Researcher: The target is the Clp protease adaptor ClpS from Bacteroidota: MATFIQNSIRDYEDPKRKYEEDVLVLDEVDDVYKLILHNDDIHTFDEVINALIEICNHDLLQAEQCTMLVHYKGKCTVKTGSMDLLKPMHEKLIARSLTSEIV

The starting binder is a nanobody: QVQLVESGGGLVQAGGSLRLSCAASGSILSIYSLGWYRQAPGKQRELVAVITTEGDTDYADSVEGRSTISSDNAKNTVYLQLSSLKPEDTAVYYCNALDTKARMNGDRGFYWGQGTQVTVSS

A model of the two together, with the target as the first chain:
């Protein structure tokens, strides 16, 4: 949700004075998305660890922790953010034949 | 197969230090990424420190500056030195070996010891 500077008058003039019209409304679309990595039967641990470091900007500990979760739990959220942030990451993961999705 | 045995846990007062040891069967230090995880009751097991086959190390923020992971190839042993211990460090500590060349969905990627209890009292 976008949090914005509210200008001046609020409650009195019109409780229904179109709060959406006075502020940028847009907390439901283009909000925070999740990039999720799923387990697969193709890649080795080091290939996944390196992809997370190189593509998702993980440090080593973060990448190993996520890889452990993918192995044991089947998936891990590896990044959160806007579609503009996540889409290039997702595309690079797919280019390595990894299984990712943005939700 | 890899077998790992932790030791060095115990009860210690806050501010104190412990050195955890992990003795491994066979020569694993040049083949496996090695680490220490910990797990408090009801919590997810978390990676605390890692040392790679190339000797690179990294640490969780919660122990950064208060811990050192190291290995001794001659003794086939990995250590975790903890200092300035806090009550929130209380957990079972597990030594871990990761075969980075194993497949992600295989049964043989992670090897674990039985754990050693660290209890930090105020």

How does it sit?

Modeller: Every structure and binding outcome here is a computed prediction, not a measurement. Numbering runs sequentially along each chain, without an antibody scheme.

The nanobody's CDR3 pairs its backbone with target His43, Phe45 and Asp46, and tucks Met104 among target Phe45, Val48, Thr67 and Val70. CDR2 covers target Leu60 and Leu61, while the framework reaches target Gln65, Met68 and Tyr72. This design is our first reference, and every edit is to the nanobody.

Researcher: The first round combines T52I in CDR2 and R103P in CDR3. Is that predicted to be the better binder?

Modeller: No, predicted far worse. Ile52 still rests on target Leu60, but proline loses Arg103's hydrogen bond to the backbone of target Ile42. It may also distort the loop, though the two effects aren't separated.

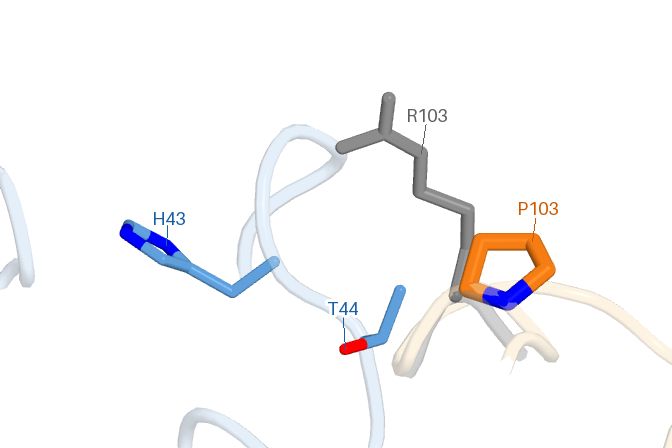
R103P near target His43 and Thr44, with the old side chain gray, the new one orange and target residues blue. Dashes in these pictures mark polar contacts in a single prediction; the text goes by what most predictions agree on, which may be fewer bonds.

Researcher: What is your verdict on D58I in CDR2 with G109D in CDR3: help, hindrance or neither?

Modeller: A large predicted hindrance, with no reliable pose. Asp58 hydrogen-bonds to the backbone of target Leu60 and Leu61, which isoleucine's side chain cannot do. Gly109 has no steady contact, but its flexibility could matter.

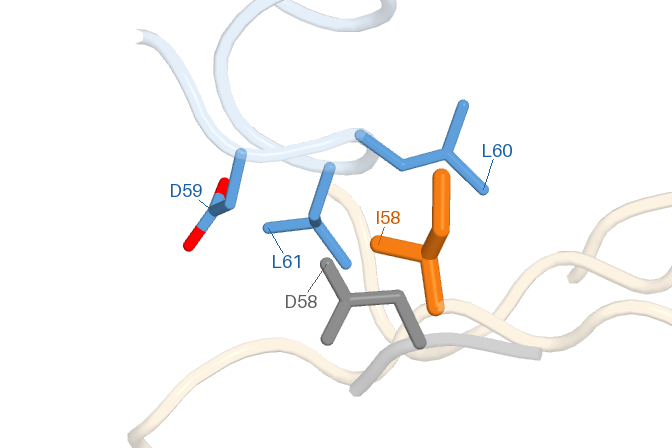
D58I overlaid on the reference pose, beside target Asp59, Leu60 and Leu61.

Researcher: Is T100I, in CDR3, an improvement?

Modeller: No, it's modelled as a big step backward. Thr100 pairs its backbone with target Phe45 and Asp46, whereas Ile100 lands on target Leu61 in a different pose. The small polar side chain may support that pairing.

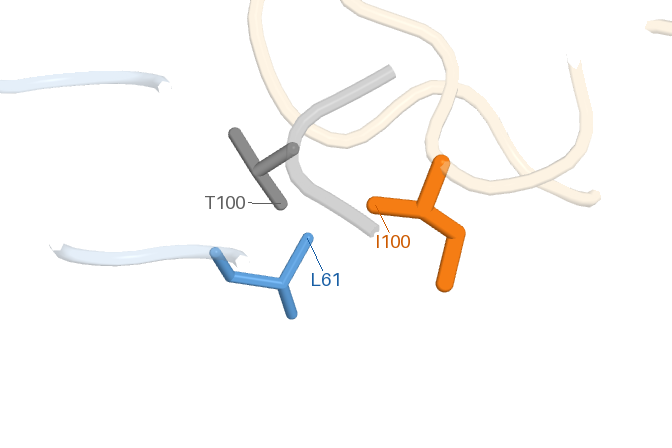
T100I with target Leu61, the old binder overlaid on the new pose.

Researcher: Up, down or flat: how do S33Q in CDR1 and R103E affect binding?

Modeller: Sharply down in the prediction, and the placement is uncertain. In the reference, Ser33 hydrogen-bonds to target Glu64 and Arg103 to target Ile42. Glutamine may be too long, or glutamate unwelcome near target Asp41.

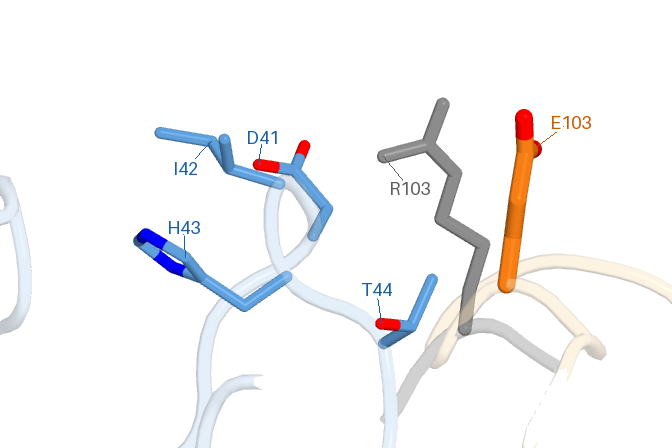
R103E overlaid on the reference pose, along target Asp41 through Thr44.

Researcher: Is it correct that T100D with R103E outperforms the reference?

Modeller: No, it's predicted to underperform badly, without a trustworthy pose. Both original residues grip a target stretch bounded by Asp41 and Asp46, so added negative charges plausibly meet repulsion.

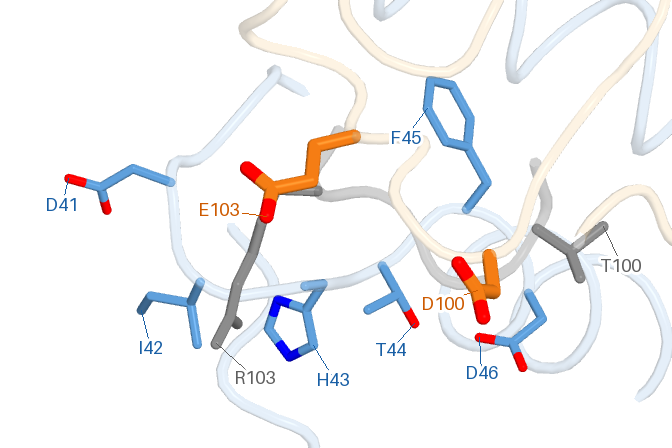
T100D and R103E overlaid on the reference pose, along target Asp41 through Asp46.

Researcher: How do K101Y and M104Y, both in CDR3, change affinity?

Modeller: They're expected to lower it greatly. Lys101's salt bridge to target Asp46 disappears. Tyr104 finds hydrogen bonds to target His38 and Asp40, but the pose shifts and binder Thr100 loses its backbone pairing. The ring may be too large for the pocket.

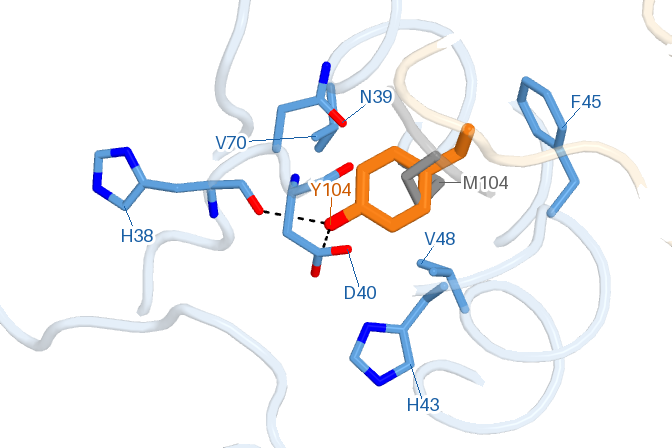
M104Y among target His38, Asp40, His43, Phe45 and Val70.

Researcher: Does F110P, in CDR3, make the better binder?

Modeller: Yes, predicted better, and it becomes the reference. Phe110 lies against target His71 and Tyr72; proline keeps both and adds target Phe45 and Met68. Binder Asn105 also gains hydrogen bonds to target Asn39 and Asp40. The compact, rigid ring may seat the loop more closely.

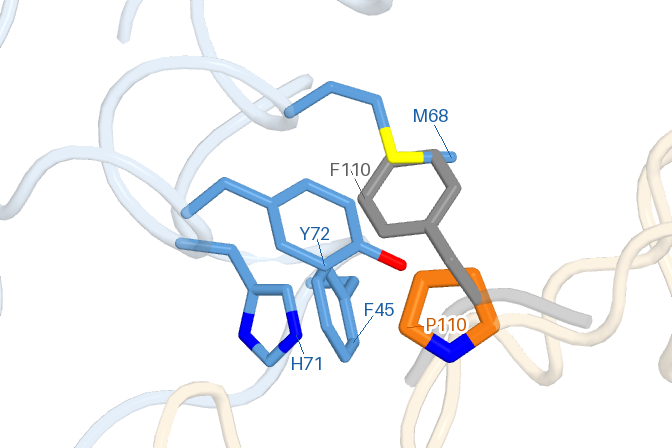
F110P with target Phe45, Met68, His71 and Tyr72.

Researcher: Is N105S, in CDR3, a help or a hindrance?

Modeller: Neither, by prediction, so Asn105 stays. Serine drops the hydrogen bond to target Asp41 but keeps those to Asn39 and Asp40, which seems sufficient.

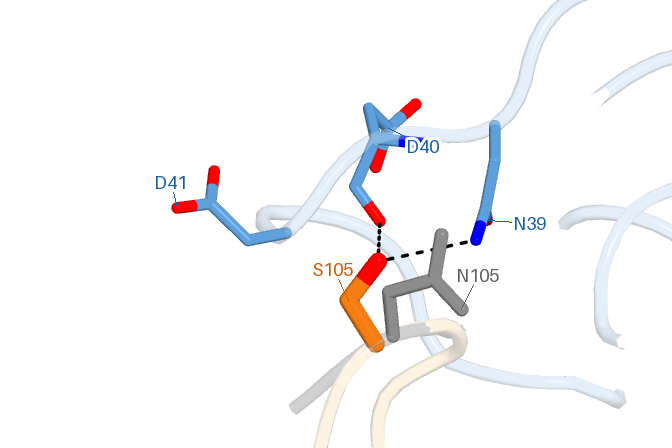
N105S beside target Asn39, Asp40 and Asp41.

Researcher: Does M104I improve on the reference?

Modeller: No, it's modelled on par and isn't kept. Isoleucine fills much the same hydrophobic pocket and preserves the backbone bonds to target His43 and His71, though binder Asn105 loses some hydrogen bonding.

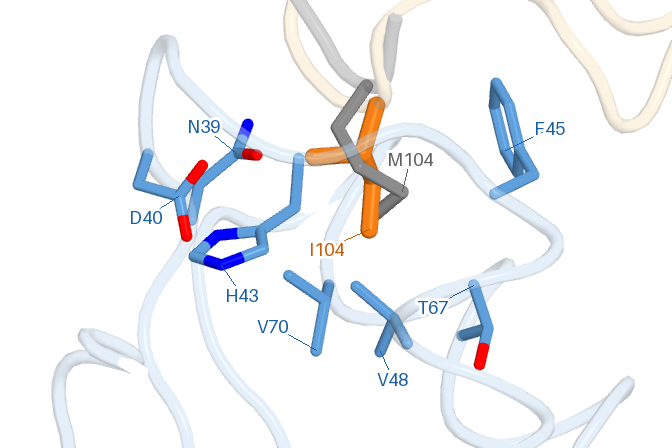
M104I among target Phe45, Val48, Thr67 and Val70.

Researcher: Up, down or flat for D58G?

Modeller: Flat in the prediction, so Asp58 remains. Glycine gives up the hydrogen bonds and most of the packing with target Leu60 and Leu61. Removing a negative charge beside target Asp59 may compensate.

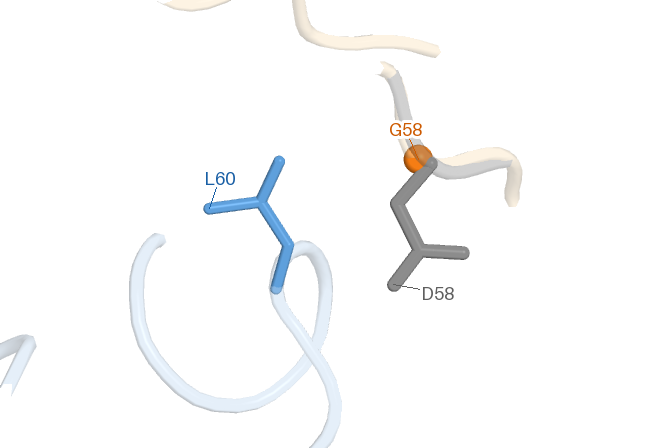
D58G near target Leu60.

Researcher: Would you say T52N with M104I outperforms the reference?

Modeller: Yes, it's predicted to, and both edits carry forward. Asn52 meets target Leu60 as threonine does, and Ile104 occupies methionine's pocket. Binder Asp58 gains packing on target Asp59, and binder Trp112 on target Met68. Since M104I alone is neutral, T52N appears to make the difference, at least alongside isoleucine, though its own contact doesn't show why.

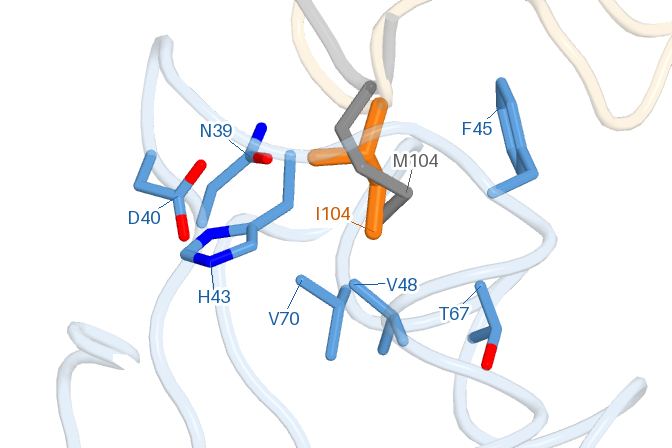
M104I with target His43, Phe45, Val48, Thr67 and Val70.

Researcher: What do V50D, in CDR2, and I104S do to affinity?

Modeller: They lower predicted affinity steeply, leaving no dependable pose. Val50 covers target Leu60 and Leu61, and Ile104 fills the pocket by target Phae45. Charged or small polar replacements probably suit these greasy surfaces poorly.

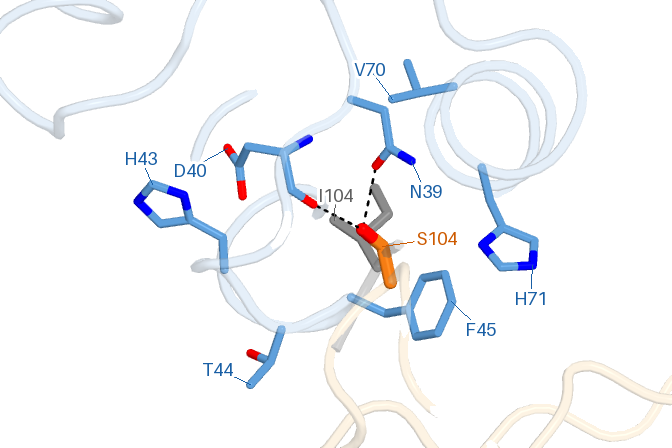
I104S near target His43, Phe45, Val70 and His71.

Researcher: Do L98N and A102P, both in CDR3, give a better binder?

Modeller: No, predicted far worse, and the pose is unresolved. Leu98 sits against target Phe45 and Met68, an unlikely home for asparagine. Ala102 pairs its backbone with target Phe45, which proline, lacking an amide hydrogen, could disrupt.

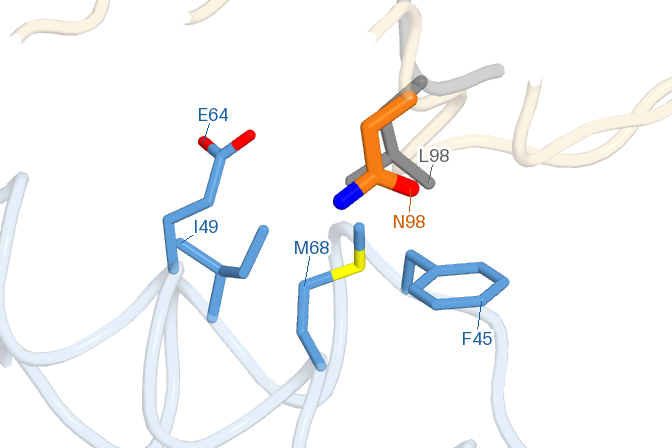
L98N overlaid on the reference pose, with target Phe45, Ile49, Glu64 and Met68.

Researcher: Your verdict on the CDR3 pair A102H and G106N?

Modeller: A predicted hindrance. His102 keeps alanine's backbone bond and packing with target Phe45, and residue 106 only grazes target His71 either way. The contacts don't explain the decline.

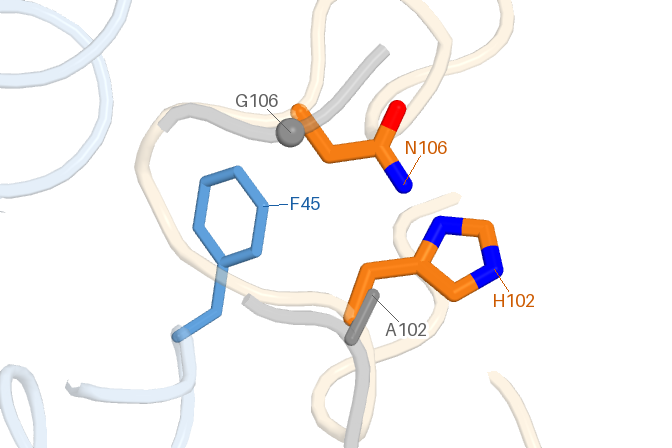
A102H and G106N with target Phe45.

Researcher: Is N52M an improvement?

Modeller: No, a step backward as modelled. Methionine still touches target Leu60, but binder Ser33 loses its bond to target Glu64, and binder Val50 leaves target Leu61. The longer side chain may displace its neighbours.

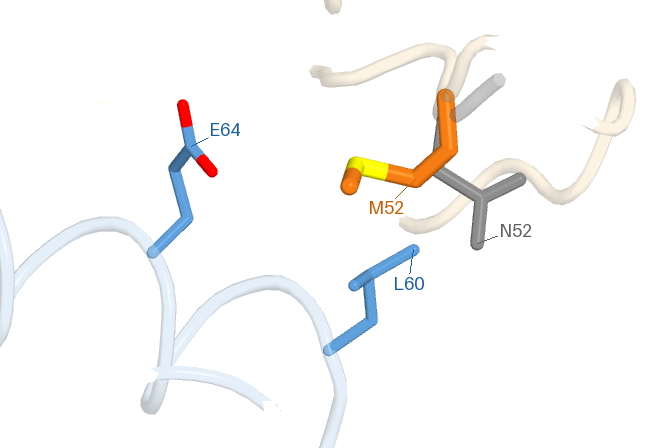
N52M with target Leu60 and Glu64.

Researcher: Does binding go up, go down or stay flat with L98Y and K101Y?

Modeller: Predicted binding goes down. Tyr98 retains leucine's contacts, reaches target Ile49 and hydrogen-bonds to target Glu64. However, Tyr101 forfeits the salt bridge to target Asp46, and binder Leu47 loses its bond to target Gln65. Those losses may outweigh the gains.

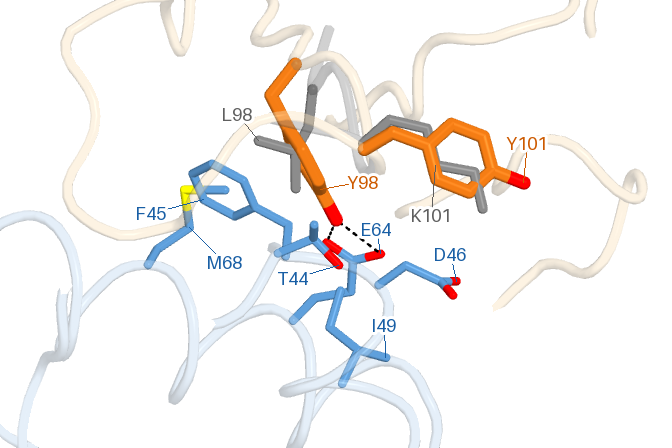
L98Y and K101Y with target Phe45, Asp46, Ile49 and Glu64.

Researcher: Is it fair to say N52S with G106S beats the reference?

Modeller: No, computed performance is on par, so the reference stands. Ser52 keeps the contact with target Leu60, and Ser106, like glycine, hardly reaches the target. Small side chains seem tolerated at both positions.

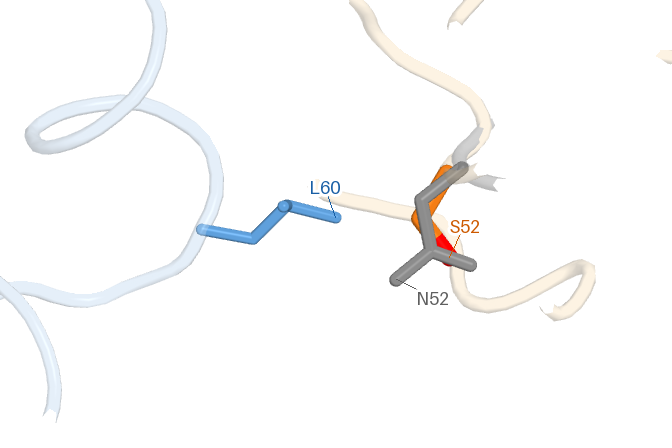
N52S beside target Leu60.

Researcher: How does affinity respond to N52T with D58L?

Modeller: It's expected to fall a long way. Thr52 now only brushes target Leu60. Leu58 touches target Leu60 and Leu61 without aspartate's hydrogen bonds, and binder Ser33 loses target Glu64. Since glycine is tolerated at 58, bulk without those bonds may be the problem, on top of undoing T52N.

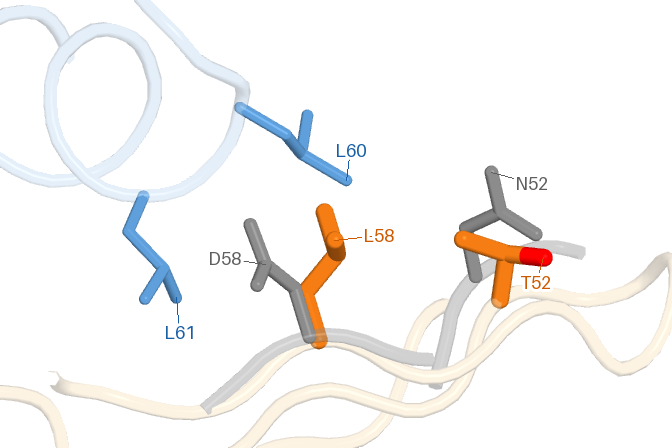
D58L and N52T with target Leu60 and Leu61.

Researcher: Is the variant with D58T and the CDR3 edit D99W the better binder?

Modeller: No, predicted far worse. Thr58 also loses the bonds to the target backbone, while binder Val50 leaves both target leucines and binder Ser33 loses target Glu64. Residue 99 only skims target Phe45 before and after, though tryptophan could reshape the loop. Either edit might be responsible.

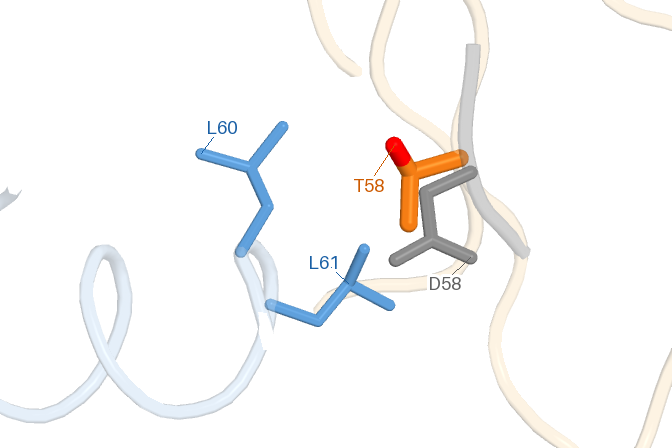
D58T with target Leu60 and Leu61.

Researcher: Which design comes out best?

Modeller: The one carrying T52N, M104I and F110P, predicted to bind far better than the start, with a confidently modelled interface: QVQLVESGGGLVQAGGSLRLSCAASGSILSIYSLGWYRQAPGKQRELVAVINTEGDTDYADSVEGRSTISSDNAKNTVYLQLSSLKPEDTAVYYCNALDTKARINGDRGPYWGQGTQVTVSS

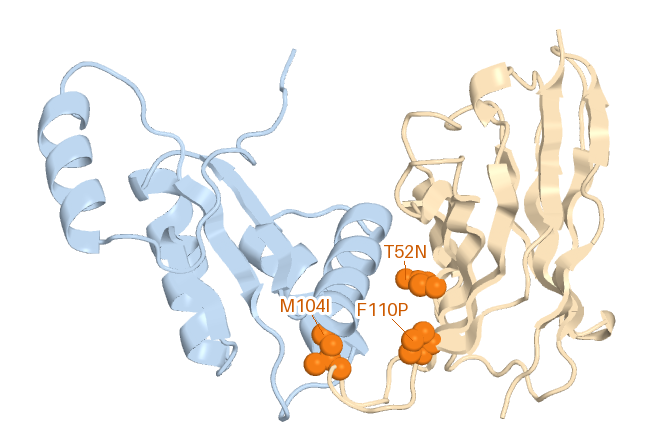
The final complex, with the target pale blue, the binder pale orange and side chains changed from the start as orange spheres.

Researcher: What does this target want from a binder?

Modeller: The predictions favor a CDR3 whose backbone at 100, 102 and 104 pairs with target His43, Phe45 and Asp46. Around target Phe45, they favor methionine or isoleucine at binder position 104, leucine at 98 and proline at 110, with Lys101 answering target Asp46.

Over target Leu60 and Leu61, they favor hydrophobic Val50, asparagine or perhaps serine at 52, and aspartate or glycine at 58. Binder Ser33 bonds to target Glu64, while framework Tyr37, Leu47 and Trp112 cover the same helix.

They disfavor isoleucine at 100 and methionine at 52. From paired edits, and so less certainly, they also argue against branched side chains at 58, prolines at 102 or 103, added acids facing the target's aspartates, and polar replacements at 50 or 104. Extra contacts seem worth little when they cost the backbone pairing or the salt bridge.